# Minibinder edits against 7,8-dihydroneopterin aldolase

The target is 7,8-dihydroneopterin aldolase from an Actinomycetes bacterium.

Target sequence: MDRITIRGLVARTSVGVSTEERARPQTVVIDIVIEADLAPAGRSDDLADTISYSEVTAEVAGLVASSSASLLEHLAERIATELLARHDARNVVVEIGKEPPPVPQDVAGISVRIERPGAPEV

Starting binder sequence: DENYLSLEEVKKQFRKYSRIAHKLIKKSIKKENRYELKAILIAVANALFESKEKAEKLLNELKKLVEKVEKDVENQ

Backbone model:
């Protein structure tokens, strides 16, 4: 399956349960995979035939900046739903994690990864 | 009389109709049809995180608009 991949999108958000947590901006790192047929754009060299990664990046950054979700799972779900609403994607994968990892243990990272399929081709 | 869908089923049908709607947006000559399809898709997406009842109502509106636009595309 052809894919557009956006890796390591850094955004700041007011994610957290308490008012104080939300008042202190938190850094999230987001990976996005959009599965779609890229052959038409490869043949035509026309932006109308692809999903614009510039648009996707801006849409995700804007959604994250305006969100006040308690959970990364919720934010990931909103991102996936928004991308499926705006683009003709066959499948969307979203991974999002807080930086630094929000646990006392020494871990390299913690993230949530979800996958949301569109409908199959007719 | 109540066709009650779970939130999971509303989401699944939204993803299905989103694909259909985007294909129609590419085919439709009428700017109003393209605008209306784009607007209702965003409205359903937002409603999924507000109220299942609102999302289901808007999903039904999306389905009706898809049917209307399909007929318009057939006649263009």
């Amino acid at each position: 399956m052809d894919r557009i991949t956006i890796r390591g999108l850094v955004a700041r958000t007011s994610v957290g349960v308490s008012t104080e947590e939300r008042a202190r901006p938190q850094t999230v790192v987001i990976d996005i995979v959009i599965e779609a047929d890229l052959a038409p754009a490869g043949r035509s060299d026309d932006l109308a035939d692809t999903i614009s990664y510039s648009e996707v990046t801006a849409e995700v950054a804007g959604l994250v900046a305006s969100s006040s979700a308690s959970l990364l799972e919720h934010l990931a779900e909103r991102i996936a739903t928004e991308l499926l609403a705006r683009h003709d994607a066959r499948n969307v994968v979203v991974e999002i994690g807080k930086e630094p990892p929000p646990v006392p243990q020494d871990v390299a990272g913690i993230s949530v990864r979800i996958e949301r399929p569109g409908a199959p081709e007719v | 009389d109540e066709n009650y869908l779970s939130l999971e089923e509303v989401k699944k049908q939204f993803r299905k109709y989103s694909r259909i709607a985007h294909k129609l947006i590419k085919k439709s000559i009428k700017k109003e049809n393209r605008y209306e399809l784009k607007a209702i898709l965003i409205a359903v997406a937002n409603a999924l995180f507000e109220s299942k009842e609102k999302a289901e109502k808007l999903l039904n509106e999306l389905k009706k608009l898809v049917e209307k636009v399909e007929k318009d595309v057939e006649n263009q």

Every structure and binding effect described here is predicted by computation, and none is measured.

## Asp1 to Ser

In the Asp1 to Ser variant, the binder's predicted hold on the target is essentially unchanged. Position 1 lies in the loop at the binder's N-terminus, where neither side chain makes a lasting contact with the target, so the lost charge probably matters little. The starting design remains the parent sequence, the best so far and the basis for the next mutant.

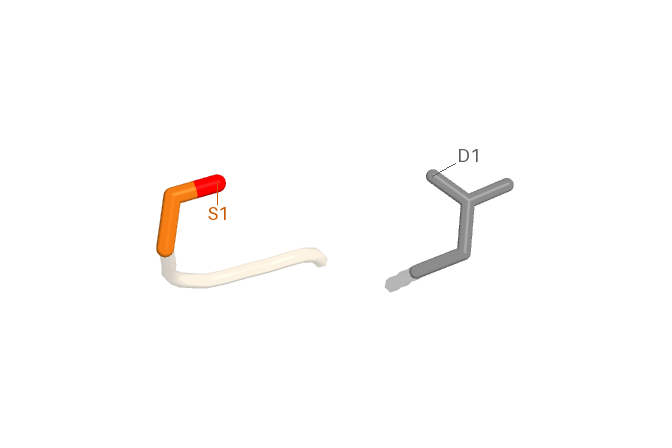
Asp1 to Ser, with the old binder laid onto the new pose and no target residue near enough to draw; close-ups show the old side chain in gray, the new one in orange and target residues in blue. These views use one predicted model apiece and draw its polar contacts as dashes; only those that persist from model to model count as bonds in the text.

## Ser18 to Ala

The model suggests that Ser18 to Ala leaves affinity much higher than before. Ser18, in the binder's first helix, hydrogen bonds to the backbone of target Leu84. Alanine only grazes that residue, but binder Leu41 now rests against target Ala85. Alanine favors helices and has no hydroxyl to bury, so it may let the surrounding surface fit more snugly, outweighing the lost bond. The parent sequence now carries Ala18.

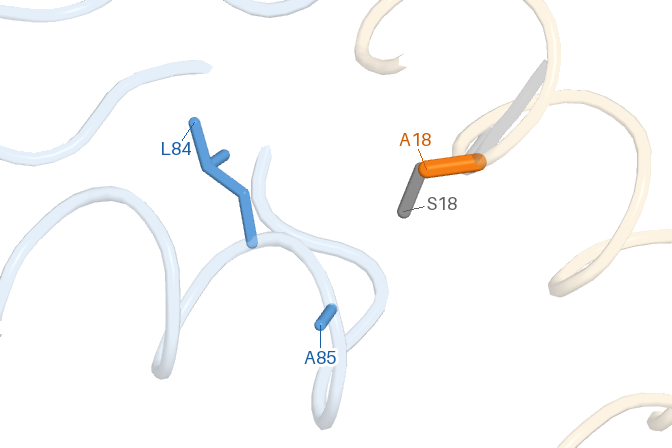
Ser18 to Ala, beside target Leu84 and Ala85.

## Leu41 to Trp

The Leu41 to Trp variant gives a large predicted affinity loss. Leu41, in the binder's second helix, makes a nonpolar contact with target Ala85. With tryptophan there, the binder cannot be placed reliably on the target. The double ring is probably too bulky for the space leucine fills. Leu41 stays.

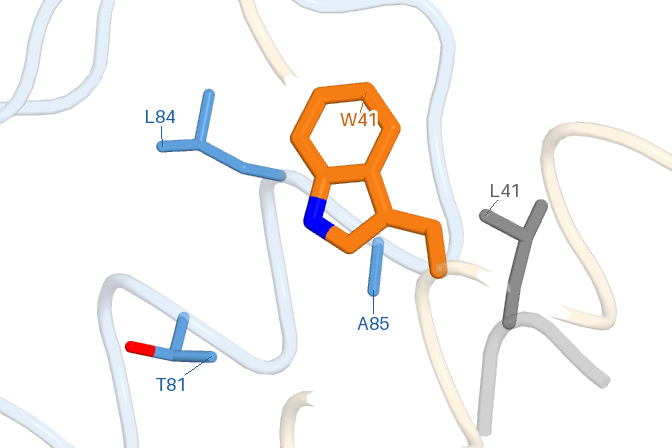
Leu41 to Trp, near target Thr81, Leu84 and Ala85.

## Lys12 to Ile and Phe14 to Met

With Lys12 to Ile and Phe14 to Met, the binder's predicted hold is weaker. Both sit in the first helix. Position 12 has no persistent target contact either way, and Met14 meets target Ala85 as Phe14 does.

Elsewhere, binder Arg19 gains contact and a backbone hydrogen bond with target Ala119. However, binder His22 loses its bonds to the target backbone at Leu84 and His87, and binder Leu41 leaves Ala85. Flexible methionine may support this region less well than a ring, though the two edits cannot be separated. Neither is kept.

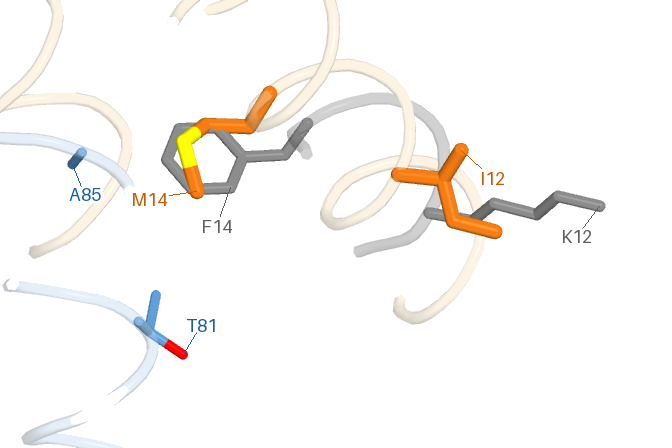
Phe14 to Met and Lys12 to Ile, with target Thr81 and Ala85.

## Phe14 to His

The model suggests that Phe14 to His leaves affinity far lower than before. The first-helix phenylalanine lies against target Ala85, whereas the histidine mutant has no dependable binding pose. Histidine is smaller and more polar, and an alanine methyl offers it no hydrogen bond. Together with the methionine mutant, this hints that the site prefers a large nonpolar ring. Phe14 is retained.

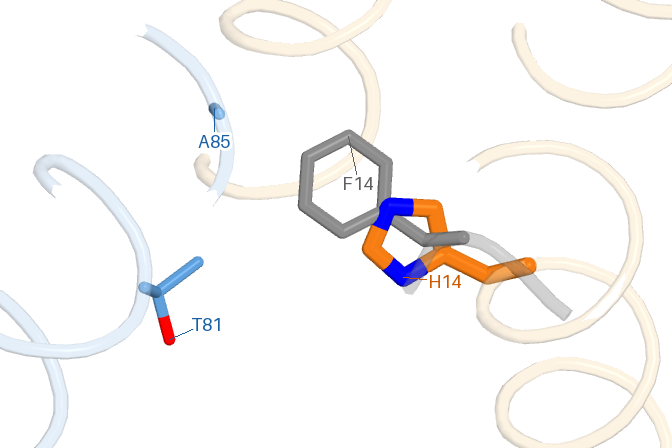
Phe14 to His, near target Thr81 and Ala85.

## His22 to Arg

The His22 to Arg variant shows a steep drop in predicted affinity. From the first helix, His22 hydrogen bonds to the target backbone at Leu84, Ala85 and His87, and nestles against target Arg86, His87 and Asp88, where a helix turns into a loop. The mutant's placement is uncertain. Arginine can donate hydrogen bonds, but its long chain probably cannot reproduce the compact ring's geometry. The edit is dropped.

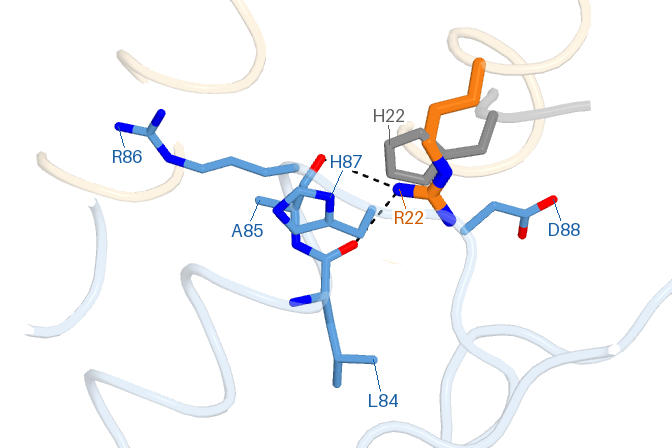
His22 to Arg, beside the target stretch from Leu84 to Asp88.

## Ile29 to Lys and Glu61 to Lys

In the variant with Ile29 to Lys and Glu61 to Lys, the binder's predicted hold is stronger. Position 29 is in a binder loop and position 61 in the third helix, and neither engages the target steadily before or after. What appears is a salt bridge from binder Lys26 to target Asp88. The added positive charge may suit the acidic target, but the contacts do not show which edit matters. Both join the parent sequence.

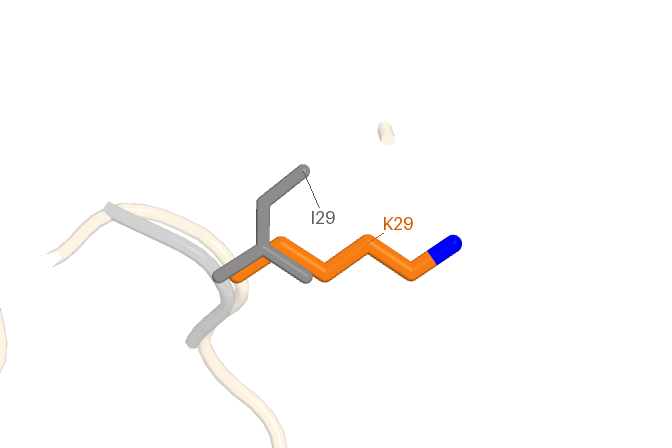
Ile29 to Lys, with no target residue near enough to draw.

## Val44 to Ile

The model suggests that Val44 to Ile leaves affinity about where it was. This second-helix position has no regular contact with the target as either residue, and the edit adds only one carbon to a branched, nonpolar side chain. Binder Arg19 picks up a contact with target Ala89, with no evident benefit. The parent sequence keeps Val44.

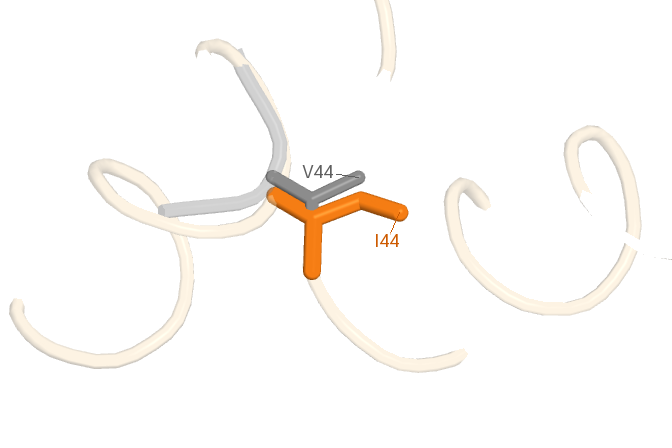
Val44 to Ile, with no target residue within drawing range.

## Lys23 to Asp and Leu48 to Phe

Lys23 to Asp together with Leu48 to Phe gives a large predicted affinity loss. Lys23, in the first helix, forms a salt bridge with target Asp88, and Leu48, in the second, brushes target Thr81. Neither replacement stays in touch with the target. Binder Arg19 reaches target Ala119, but binder Lys11, Phe14 and Arg15 lose their respective contacts with target Glu77, Ala85 and Leu84.

Aspartate may be repelled by Asp88, and the bulkier phenylalanine may disturb the binder's helices. Either could account for the result, and both are discarded.

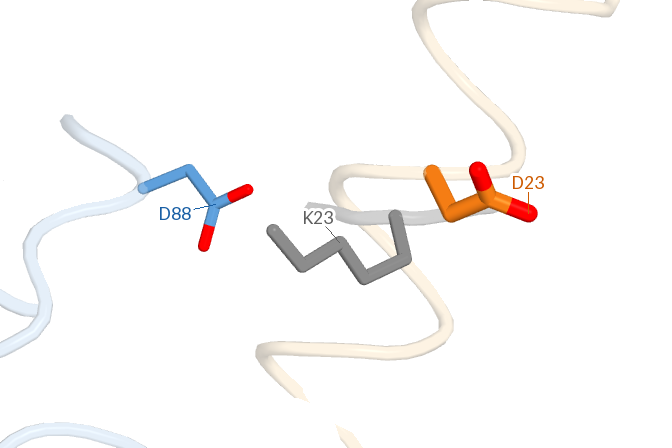
Lys23 to Asp, with target Asp88.

## His22 to Asn and Lys26 to His

With His22 to Asn and Lys26 to His, both in the first helix, the binder's predicted hold is much weaker. Asn22 still touches target His87 and Asp88, but keeps only the Ala85 bond from histidine's backbone network. His26 gives up lysine's salt bridge with Asp88 and instead hydrogen bonds to target Asp49 and the backbone of target Ala48. Binder Lys11 also loses its salt bridge with target Glu77. The new bonds appear to be a poor trade, although neither edit is isolated. The parent sequence is unchanged.

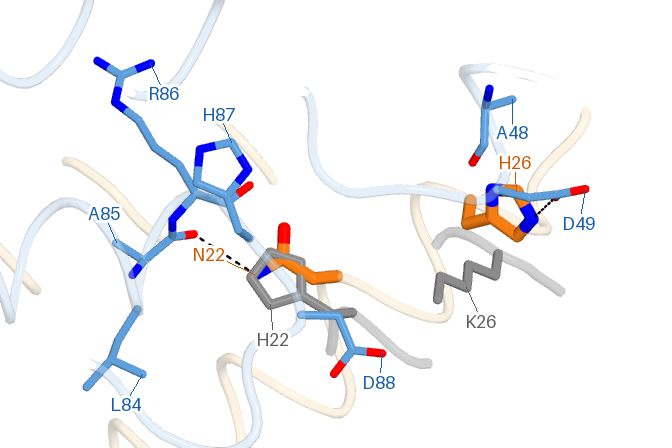
His22 to Asn and Lys26 to His, with target Ala48, Asp49 and Leu84 to Asp88.

## Phe49 to Leu

The model suggests that Phe49 to Leu leaves affinity much lower than before. Phe49, in the second helix, lies across His74, Glu77, Arg78 and Thr81 on one face of a target helix. No trustworthy pose emerges with leucine. These target residues are polar, but their carbon atoms can form a bed for a flat ring, which a smaller, branched side chain probably covers poorly. Phe49 stays.

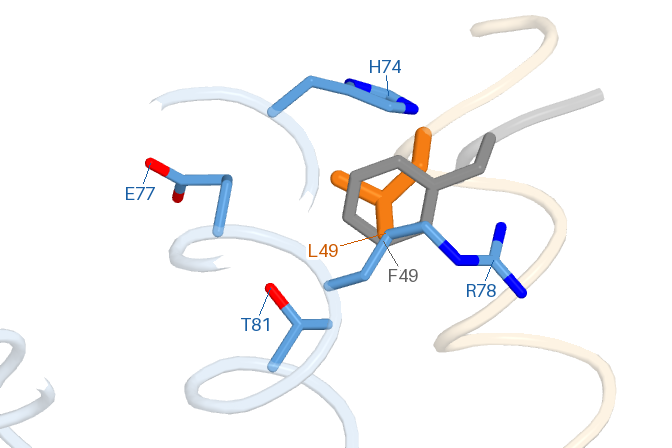
Phe49 to Leu, against target His74, Glu77, Arg78 and Thr81.

## Arg15 to Lys and Phe49 to Trp

The variant with Arg15 to Lys and Phe49 to Trp shows a large loss of predicted affinity. In the parent sequence, first-helix Arg15 leans on target Leu84 and Pro117, close to the like charge of target Arg116, while second-helix Phe49 covers the patch from His74 to Thr81. The mutant's pose is too uncertain to assign contacts. Lysine keeps the positive charge but lacks arginine's flat end, and tryptophan adds bulk, so either could contribute. Neither is carried forward.

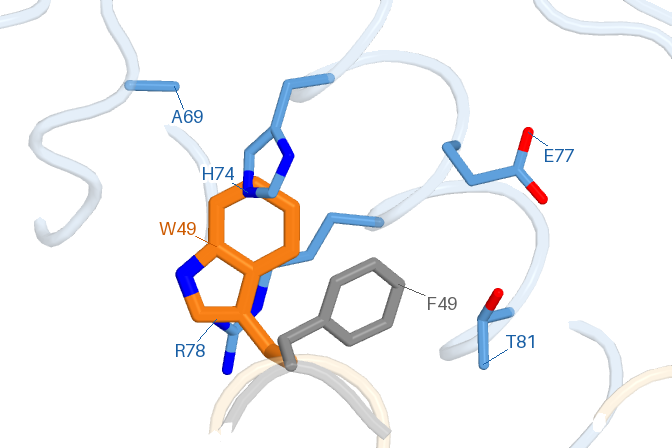
Phe49 to Trp, with the variant laid onto the earlier design's pose, near target Ala69, His74, Glu77, Arg78 and Thr81.

## Leu41 to Tyr

In the Leu41 to Tyr variant, the binder's predicted hold is far weaker. Leucine's contact from the second helix to target Ala85 gives way to a complex with no well-defined arrangement. As with tryptophan, a large, rigid ring seems to fit badly here. The parent sequence retains Leu41.

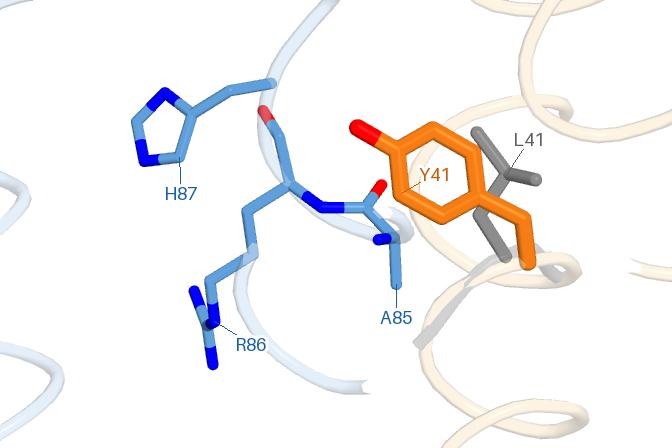
Leu41 to Tyr, with the variant laid onto the earlier design's pose, near target Ala85, Arg86 and His87.

## Arg15 to Tyr

The model suggests that Arg15 to Tyr leaves affinity higher than before. Tyrosine preserves this first-helix position's contacts with target Leu84 and Pro117 and removes the positive charge beside target Arg116. Binder Arg19 also gains a contact with target Ala89. An aromatic face is a good partner for leucine and proline, so the gain plausibly combines a good fit with less repulsion. Tyr15 enters the parent sequence.

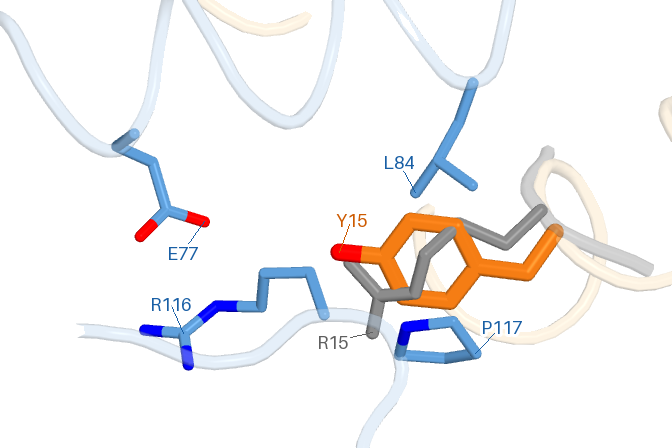
Arg15 to Tyr, among target Glu77, Leu84, Arg116 and Pro117.

## Tyr15 to Met

The Tyr15 to Met variant gives a large predicted affinity loss. From the same first-helix site, methionine reaches target Leu84 but not Pro117. Binder Arg19 trades its snug contact with target Ala89 for backbone hydrogen bonds there and at Ala119, and binder Leu41 loses target Ala85. Methionine is also neutral, so removing charge seems insufficient without a side chain that spans Leu84 and Pro117. Tyr15 is kept.

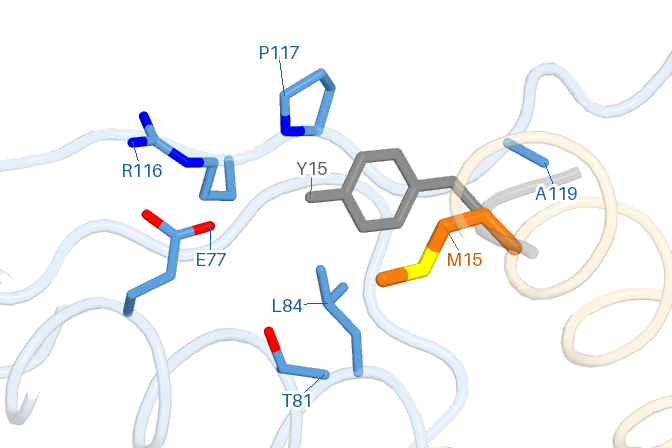
Tyr15 to Met, with target residues including Leu84, Arg116 and Pro117.

## Ile42 to Ala

In the Ile42 to Ala variant, the binder's predicted hold is much weaker. Ile42, in the second helix, rests against target Arg86, and alanine is too short to maintain that contact. Binder Tyr15 leaves target Pro117 and hydrogen bonds to Thr81, binder Arg19 again switches to backbone bonds at target Ala89 and Ala119, and binder His22 loses its bond to target Leu84. Isoleucine's bulk probably helps seat the wider interface. Ile42 stays.

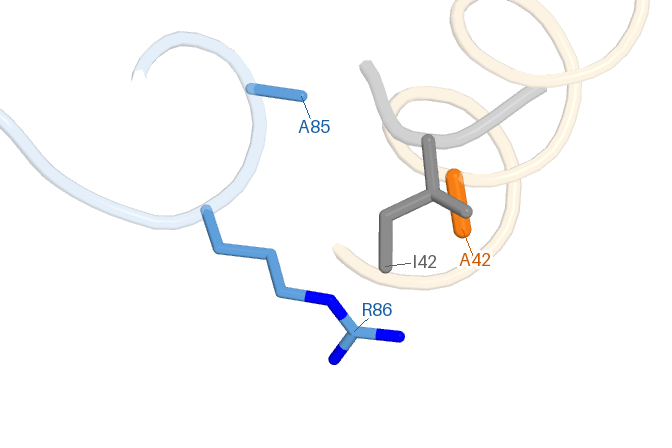
Ile42 to Ala, beside target Ala85 and Arg86.

## Leu41 to Tyr, with Tyr15 present

The model suggests that Leu41 to Tyr leaves affinity far below that of the Tyr15 parent sequence. The second-helix tyrosine keeps leucine's contact with target Ala85 and adds a hydrogen bond to target Glu82, but the binder shifts. Binder Tyr15 moves from target Pro117 to Thr81 and Gly118, and binder Ala18 meets Ala85. The salt bridge from binder Lys11 to target Glu77 is lost, as is the contact of binder Arg19 with target Ala89. Making room for the ring apparently costs more than its hydrogen bond returns. The edit is not kept.

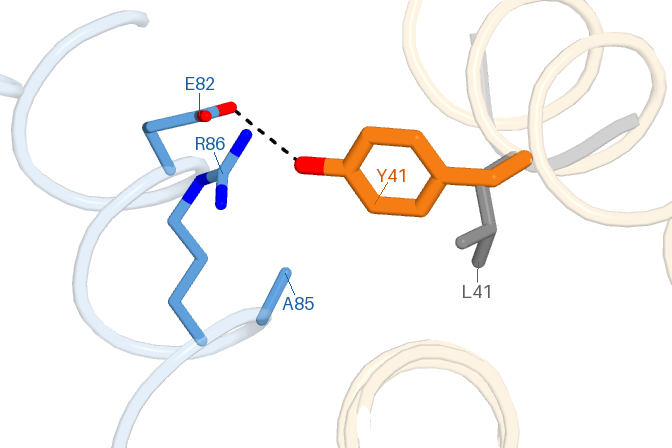
Leu41 to Tyr, with the old binder laid onto the new pose, near target Glu82, Ala85 and Arg86.

## His22 to Phe

The His22 to Phe variant shows a large fall in predicted affinity. Phenylalanine touches target Ala85 and Arg86 from the first helix, but it cannot make histidine's hydrogen bonds to the target backbone. Binder Arg19 and Leu41 also lose target Ala89 and Ala85, respectively. Considered alongside the arginine and asparagine mutants, this suggests a need for both histidine's shape and its ring nitrogens. His22 remains.

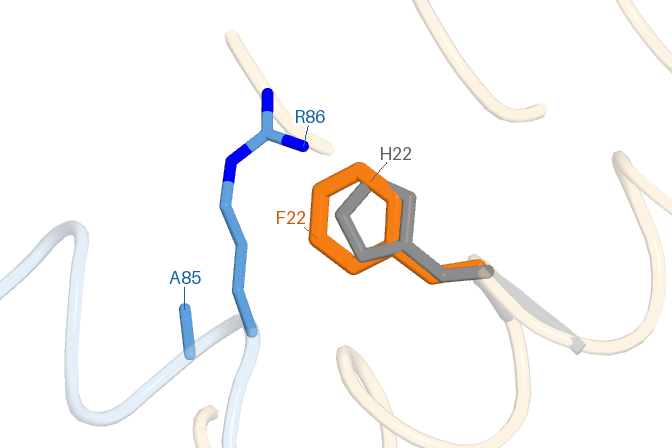
His22 to Phe, with the old binder laid onto the new pose, beside target Ala85 and Arg86.

## Phe49 to Trp

In the Phe49 to Trp variant, the binder's predicted hold is weaker. Tryptophan covers the same target residues from the second helix as phenylalanine: His74, Glu77, Arg78 and Thr81. The contacts therefore do not explain the loss, though the larger ring may fit less neatly. The penalty is milder than when this edit accompanies Arg15 to Lys, but the parent sequences differ, so the comparison is indirect. Phe49 is retained.

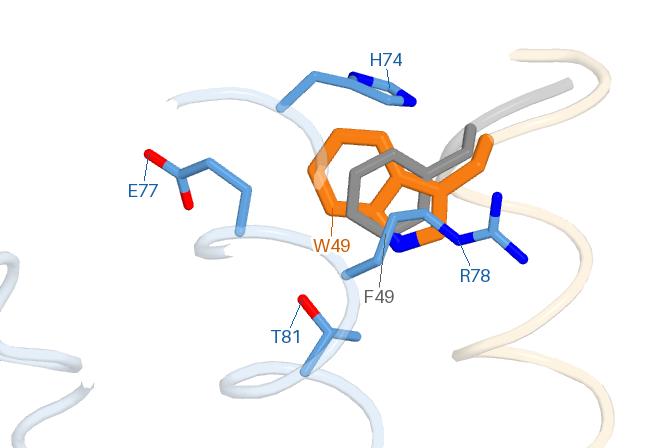
Phe49 to Trp, against target His74, Glu77, Arg78 and Thr81.

## Resulting design

The best design overall carries Arg15 to Tyr, Ser18 to Ala, Ile29 to Lys and Glu61 to Lys. It is predicted to bind much better than the starting design, and its interface is modelled with confidence.

Final binder sequence: DENYLSLEEVKKQFYKYARIAHKLIKKSKKKENRYELKAILIAVANALFESKEKAEKLLNKLKKLVEKVEKDVENQ

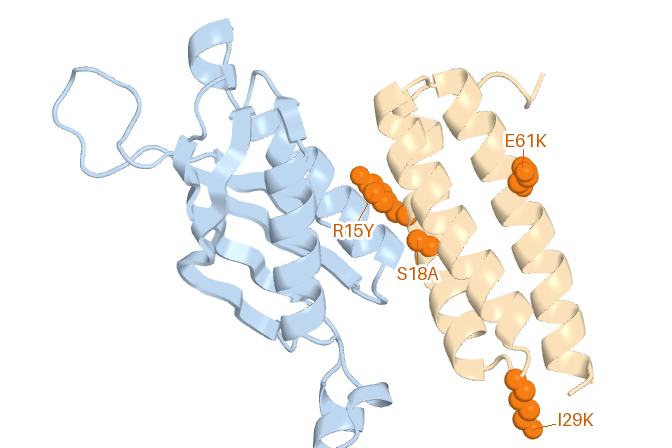
The final complex, with the target in pale blue, the binder in pale orange and side chains that differ from the start as orange spheres.

## What the predictions favor

The predictions favor a binder that covers the target helix from His74 to Arg86 and grips the following loop. Binder position 22 does best as histidine, bonding to the target backbone at Leu84, Ala85 and His87. Around it, the preferred binder side chains are nonpolar and closely sized: Phe14 and Leu41 against target Ala85, Ile42 against target Arg86, and a small Ala18 near target Leu84. Aromatic rings suit both flanks, with binder Tyr15 spanning target Leu84 and Pro117, and binder Phe49 covering target His74, Glu77, Arg78 and Thr81.

The favored design also places positive charges opposite target acids, with binder Lys11 at Glu77 and binder Arg19 and Lys26 at Asp88. These positions are not tested individually, and the lysines at 29 and 61 are supported only as a pair.

The predictions argue against large rings at binder position 41, trimming position 42, and replacing Phe14, His22 or Phe49 with the alternatives tried. More tentatively, they disfavor an acid facing target Asp88 or a positive charge beside target Arg116. An extra hydrogen bond is not expected to help if it comes at the expense of the surrounding fit.